# Design review: a nanobody against a halobacterial VapC toxin

The target is a VapC family toxin from a type II toxin-antitoxin system of Halobacteria. The site is an almost entirely helical surface where acidic side chains lie beside aromatic and aliphatic ones.

Target sequence: MSVPDRVVFDIEPIVAHADDEPGSESVEEYLNAITAENATGYISRVNLTEIRYIIARKYDRNVADEYLDWLLDLGLTPVNIEALWDNAAEYVIEYNPSLGDSFALATAEAVDGTLLVGADDDYDDITTVAIERFREDPA

Starting nanobody: EVQLVESGGGLVQPGGSLRLSCAASGFTFALYIMSWVRQAPGKGLEWIGRIITRRSIKYNPSLKSLVTISRDNSKNTLYLQMNSLRAEDTATYYCARAKFTGRNQATTDTSGIDYWGQGTTVTVSS

Predicted structure:
Amino acid sequence: MSVPDRVVFDIEPIVAHADDEPGSESVEEYLNAITAENATGYISRVNLTEIRYIIARKYDRNVADEYLDWLLDLGLTPVNIEALWDNAAEYVIEYNPSLGDSFALATAEAVDGTLLVGADDDYDDITTVAIERFREDPA
Amino acid sequence: EVQLVESGGGLVQPGGSLRLSCAASGFTFALYIMSWVRQAPGKGLEWIGRIITRRSIKYNPSLKSLVTISRDNSKNTLYLQMNSLRAEDTATYYCARAKFTGRNQATTDTSGIDYWGQGTTVTVSS
Repeated sequence: MSVPDRVVFDIEPIVAHADDEPGSESVEEYLNAITAENATGYISRVNLTEIRYIIARKYDRNVADEYLDWLLDLGLTPVNIEALWDNAAEYVIEYNPSLGDSFALATAEAVDGTLLVGADDDYDDITTVAIERFREDPA
Repeated sequence: EVQLVESGGGLVQPGGSLRLSCAASGFTFALYIMSWVRQAPGKGLEWIGRIITRRSIKYNPSLKSLVTISRDNSKNTLYLQMNSLRAEDTATYYCARAKFTGRNQATTDTSGIDYWGQGTTVTVSS
């Protein structure tokens, strides 16, 4: 399966990669494509905030700083809140996701990209953006 | 297939300098933590340091003043610059790779290394 031209990340695939969880190898394929400039990767500033404190709490501030520096150095494109906040609110109203998920959805819509999600069924009802799963639900 | 090939070893006088290279292939170099490890004759492995980006480098404190690690992702190459070499720096020097995970970022030993080069030998002698 080929990687989409425009890939949008939220915290789940990034944390799965950082923790070597199931699906980490699949996330690596998307990162490979972005590093090779065969795809463009995007992430909202809200999701970057979440990644920073999640990793800092699990490990420490230096590990989080190094991880974020690396993500941006690979070429992930941050998307600023100004472009996203109004549509993110609409996603919360319509589907009641977490705030972080609403910004990830708004980002995918804004860049006409594919949102990379895990096995969670919270995305089963969303049809406004392309969704691709990096891992399957365990049986 | 993952390959790590070290080069630049040889004989050097005490007080001299040497630059080792490691050519990487078979994987996306930029996605991995790269490390140098050495083994003196008859001794155990000694971790030298690891690099993620030019801004994210850790060194073994006992070697920090003697070594500089760098990488060039456009050339898929890892480097080790060694200065003021001593007889005790005689060793086989290995290039090594680890998955870029939070655990492996914090590690200051050889745990987490998943691929090793064949090594290049440095001899420091008069």

All structures here are computed, and every statement about binding is a prediction drawn from a modeled interface, with no measurement behind it. Residues are numbered sequentially along each chain, without an antibody numbering scheme.

In the starting model, CDR1 lies against target L31, N32, T35 and L74, and CDR2 faces the acidic E66, D69 and D73. CDR3 reaches from target H17 and A18 to V63 and Y67, and all three loops meet target W70. Each round is compared with the reference, the best design so far, which is initially the starting nanobody.

## CDR2 and the acidic helix face

Round 1 makes the replacement R55Y, removing a binder arginine that forms salt bridges with target D69 and D73. The variant underperforms the reference in silico by a wide margin. The model cannot place it reliably, so its contacts are unknown. A rigid, neutral ring plausibly suits this acidic patch less than a flexible, positive side chain does.

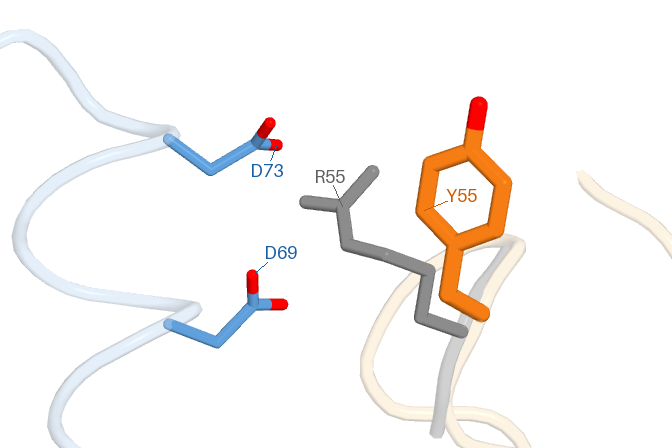
R55Y laid onto the reference pose, with the old side chain in gray, the new one in orange and target D69 and D73 in blue. Here and below, any dashes link polar atoms that lie close in one sampled model; the text counts only contacts that most of the models share.

Round 2 tries T53R, where the binder threonine hydrogen-bonds to target D69 and rests against W70 and D73. This replacement is expected to reduce affinity. R53 forms salt bridges with target E66 and D73, and binder S56 gains a hydrogen bond to E66. However, binder R50 loses its bridge to E66, R55 its bridge to D69, and I52 its contact with W70. The long arginine appears to compete with its neighbors for acids they already engage.

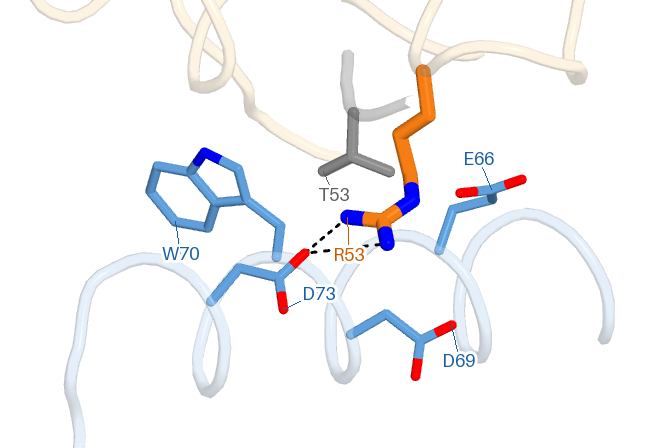
T53R beside target E66, D69, W70 and D73.

## CDR3 and the aromatic patch

Round 3 introduces F100P in CDR3, where the phenylalanine lies against target H17, Y67 and W70. By the model, the variant is far less likely to bind. No dependable pose emerges. Proline removes the aromatic ring and constrains the backbone, and either change could be responsible.

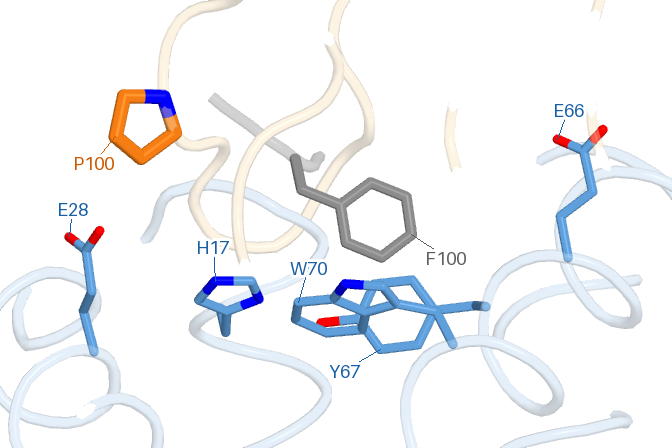
F100P laid onto the reference pose, with target H17, E28, E66, Y67 and W70.

Round 4 tests F100V, shortening the same side chain next to target H17, Y67 and W70. A large loss of affinity is predicted. The binder again has no settled placement, which suggests that CDR3, as it stands in this reference, depends on the phenylalanine to seat itself.

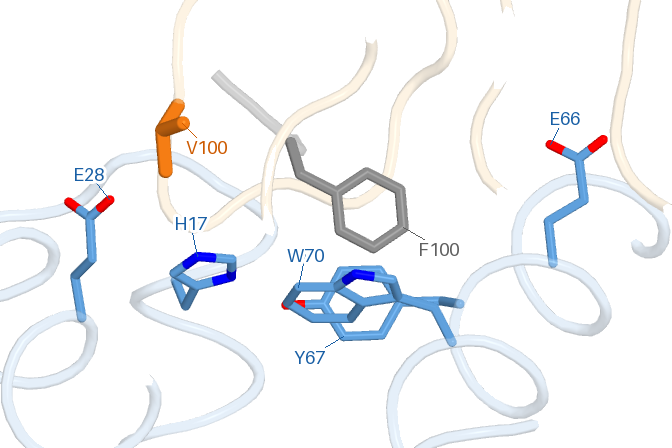
F100V superposed on the reference pose, near target H17, E28, E66, Y67 and W70.

## The three loops around target W70

Round 5 makes R55K, exchanging the arginine that pairs with target D69 and D73 for another positive residue. The variant performs about level with the reference in silico and is not carried forward. K55 bridges to D69 alone, and binder T28 gains packing against target N32. The direct pairing with D73 seems dispensable when the charge is kept.

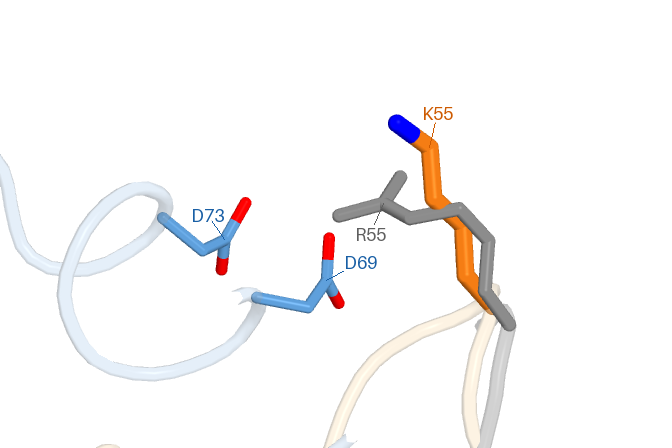
R55K with target D69 and D73.

Round 6 moves to CDR1 with L31G. The binder's leucine sits among the target's own L31, N32, W70 and L74. The replacement is expected to reduce affinity sharply. There is no trustworthy pose to inspect, but glycine would leave this largely nonpolar patch uncovered and could also loosen the loop.

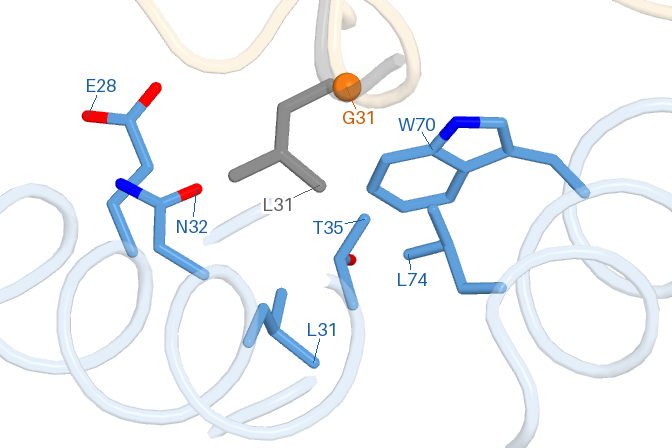
Binder L31G with target E28, L31, N32, T35, W70 and L74.

Round 7 tries F100Y, adding a hydroxyl to the ring that touches target H17, Y67 and W70. In silico, it underperforms badly, and its position on the target is uncertain. An aromatic ring is evidently not enough here. The hydroxyl may crowd the site or be costly to bury.

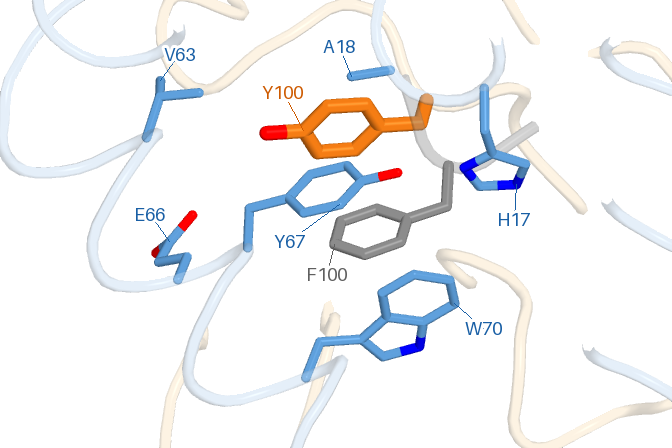
F100Y laid onto the reference pose, with target H17, A18, V63, E66, Y67 and W70.

Round 8 makes I52V in CDR2, trimming an isoleucine that contacts target E66 and W70. Predicted affinity is essentially unchanged, and the reference keeps isoleucine. V52 still meets W70 but no longer reaches E66, so that contact with E66 probably contributes little.

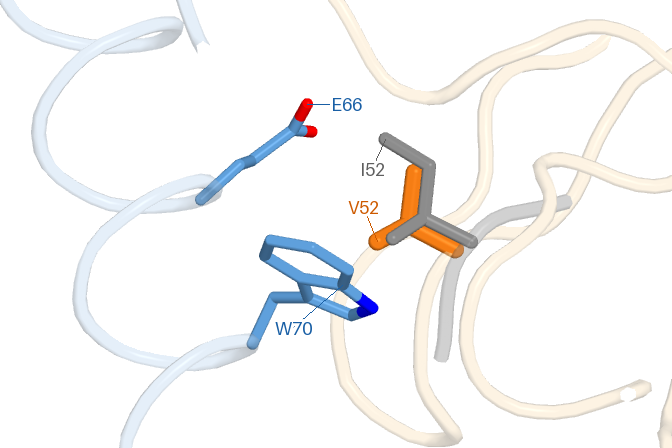
I52V next to target E66 and W70.

Round 9 tests F100Q, putting an amide in place of the ring against target H17, Y67 and W70. The model rates this variant much less likely to bind and offers no reliable pose. As with tyrosine, a polar group may be poorly suited to the space between these target rings.

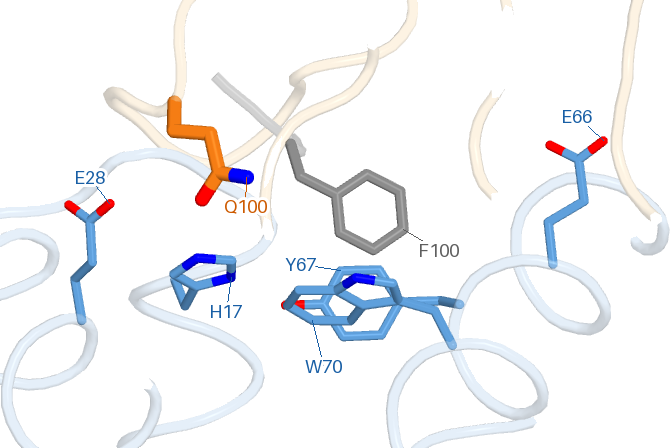
F100Q superposed on the reference pose, with target H17, E28, E66, Y67 and W70.

## CDR3 and the surface around target Y67

Round 10 introduces G102L. The binder glycine contacts the target through a backbone-to-backbone hydrogen bond with A18. The variant outperforms the reference in silico and takes its place. L102 keeps the hydrogen bond and lays its side chain against target A18, I55, Y59 and Y67. The gain likely comes from burying a hydrophobic surface that glycine cannot reach, while the backbone stays anchored.

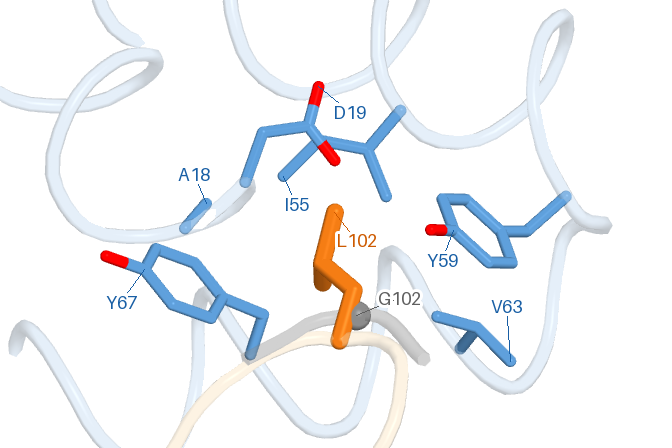
G102L among target A18, D19, I55, Y59, V63 and Y67.

Round 11 adds Q105I to the G102L reference. The glutamine lies against target V63 and hydrogen-bonds to its backbone and to E66. The replacement is expected to enhance affinity, and G102L/Q105I becomes the reference.

I105 gives up those hydrogen bonds and packs against target V63, E66 and Y67. Compared with the preceding model, binder L102 also gains contact with target V63, I52 with E66, and F100 with H17. Surface hydrogen bonds compete with water and often yield little net benefit, so extending the nonpolar cluster around L102 is plausibly worth more.

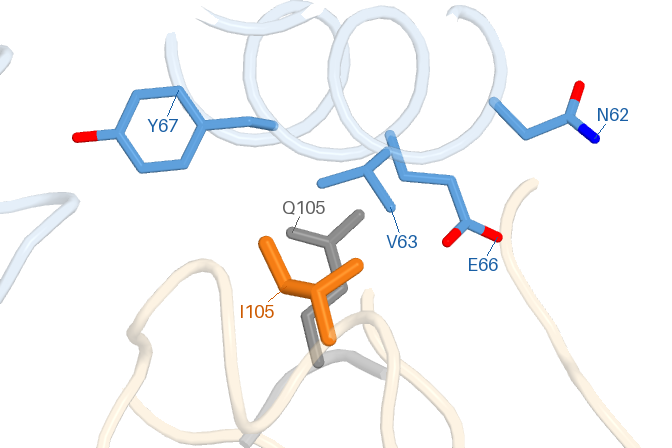
Q105I with target N62, V63, E66 and Y67.

Round 12 applies F100V to G102L/Q105I, in which the phenylalanine contacts target H17, Y67 and W70. By the model, the variant is far more likely to bind, and F100V/G102L/Q105I becomes the reference. V100 touches Y67 and W70 but not H17, and binder K99 loses its salt bridge to target D20. These losses do not explain the gain.

The same replacement is strongly disfavored in round 4, and the backgrounds differ only at positions 102 and 105. One reading is that L102 and I105 now hold the loop, allowing a smaller residue at 100 to settle with less strain. No variant shows whether one or both are needed for this reversal.

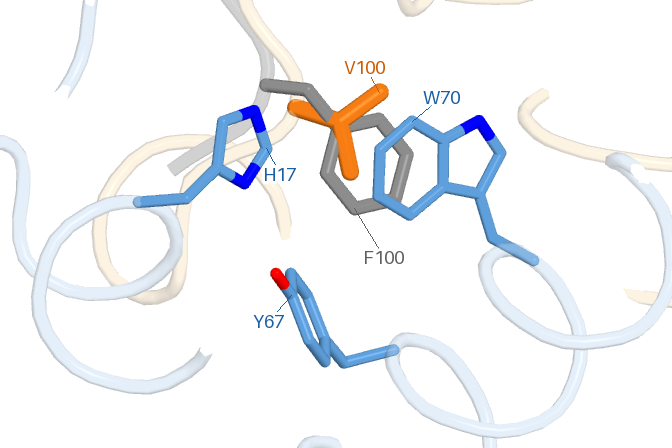
F100V in the G102L/Q105I background, with target H17, Y67 and W70.

## CDR2 along target E66 to D73

Round 13 makes I52F, enlarging the binder side chain that lies against target E66 and W70. The variant underperforms in silico. F52 keeps those contacts and reaches target Y67, while binder S56 gains a hydrogen bond to E66 and V100 touches H17. Binder T53, however, loses its hydrogen bond to D69 and its contact with D73. The ring seems to win its extra packing by displacing its neighbor.

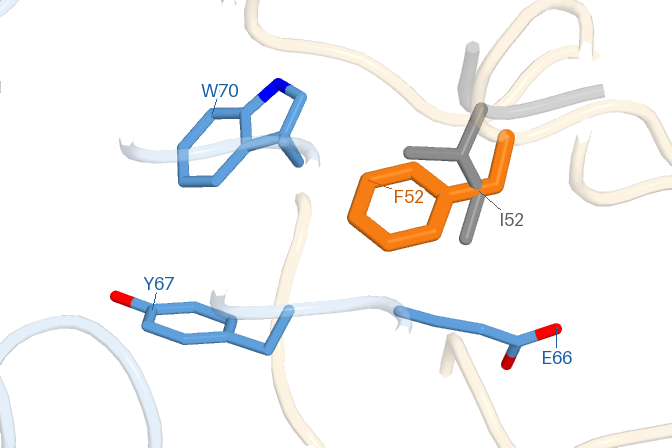
I52F with target E66, Y67 and W70.

Round 14 tries I52Y at the same isoleucine, beside target E66 and W70. Affinity is expected to fall steeply. Y52 retains that packing and hydrogen-bonds to E66, but binder T53 and R55 lose their polar links to D69. In CDR1, packing against target N32 shifts from binder L31 to T28. A bulky residue probably pushes CDR2 out of alignment, at a cost the new hydrogen bond cannot repay.

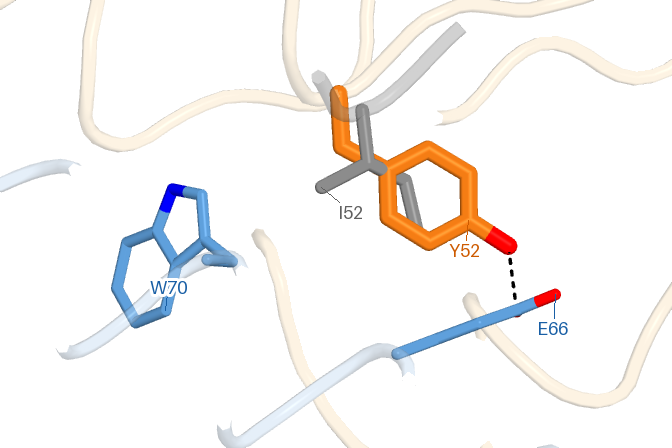
I52Y beside target E66 and W70.

Round 15 tests R55K on the current reference, where the arginine still bridges to target D69 and D73. The model finds it about as likely to bind, and arginine stays. Here K55 only rests against D69, with no salt bridge. Together with rounds 1 and 5, this suggests that a flexible, positive side chain near the acids matters more than an exact pairing.

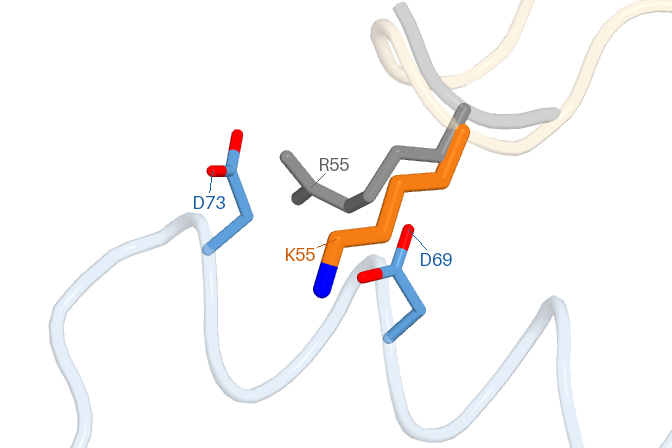
R55K in the F100V/G102L/Q105I background, with target D69 and D73.

Round 16 introduces I52H, setting an imidazole where isoleucine meets target E66 and W70. It underperforms the reference heavily in silico. H52 touches the same residues and hydrogen-bonds to E66, and binder K99 gains a salt bridge to target E25. Meanwhile binder T53 loses its hydrogen bond to D69 and its packing on D73, and R55 loses its bridge to D69. Every ring tried at 52 breaks the bond between T53 and D69, which points to shape as the problem. Polarity may add a further cost for tyrosine and histidine.

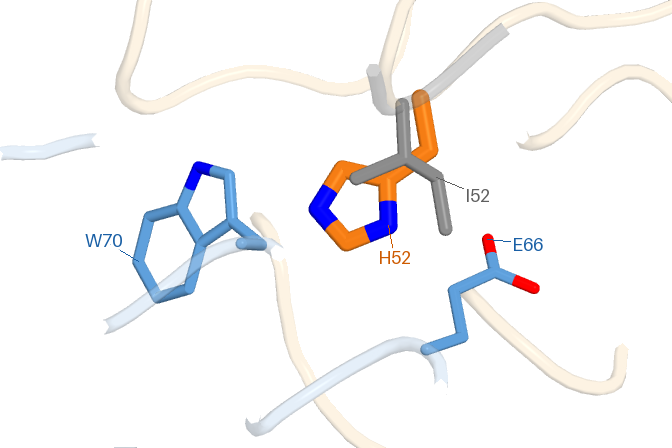
I52H with target E66 and W70.

## The whole interface

The best design overall is F100V/G102L/Q105I. It far outperforms the starting nanobody in silico, and its interface is predicted with confidence.

Final sequence: EVQLVESGGGLVQPGGSLRLSCAASGFTFALYIMSWVRQAPGKGLEWIGRIITRRSIKYNPSLKSLVTISRDNSKNTLYLQMNSLRAEDTATYYCARAKVTLRNIATTDTSGIDYWGQGTTVTVSS

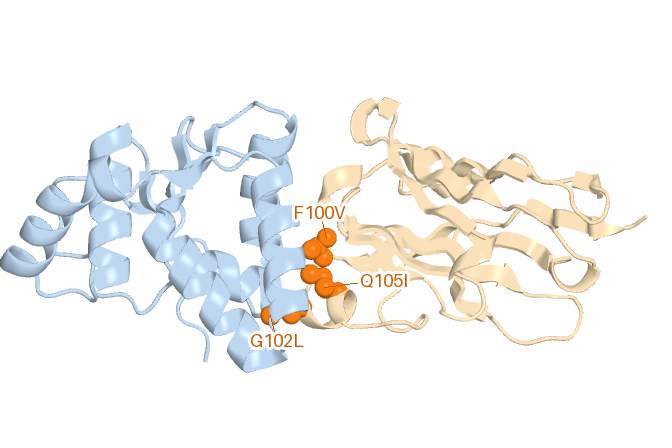
The final complex, with the target in pale blue, the binder in pale orange and the side chains of F100V/G102L/Q105I as orange spheres.

The predictions favor an aliphatic CDR3 surface over target A18, I55, Y59, V63 and Y67. Binder L102 and I105 supply it, with the backbone of 102 bonded to A18. With both present, valine is strongly preferred to phenylalanine at 100. Without them, phenylalanine is far ahead of valine, proline, tyrosine and glutamine, so position 100 is best judged together with its neighbors. In CDR1, the model favors keeping leucine at 31 against target W70 and L74, and strongly disfavors removing that side chain.

Along target E66, D69 and D73, the predictions favor a compact aliphatic residue at binder position 52 (isoleucine or, in the starting background, valine), threonine at 53, and arginine or lysine at 55. They argue against rings at 52, arginine at 53 and tyrosine at 55. On this face, new contacts are not predicted to pay when they cost CDR2 its existing fit around target D69.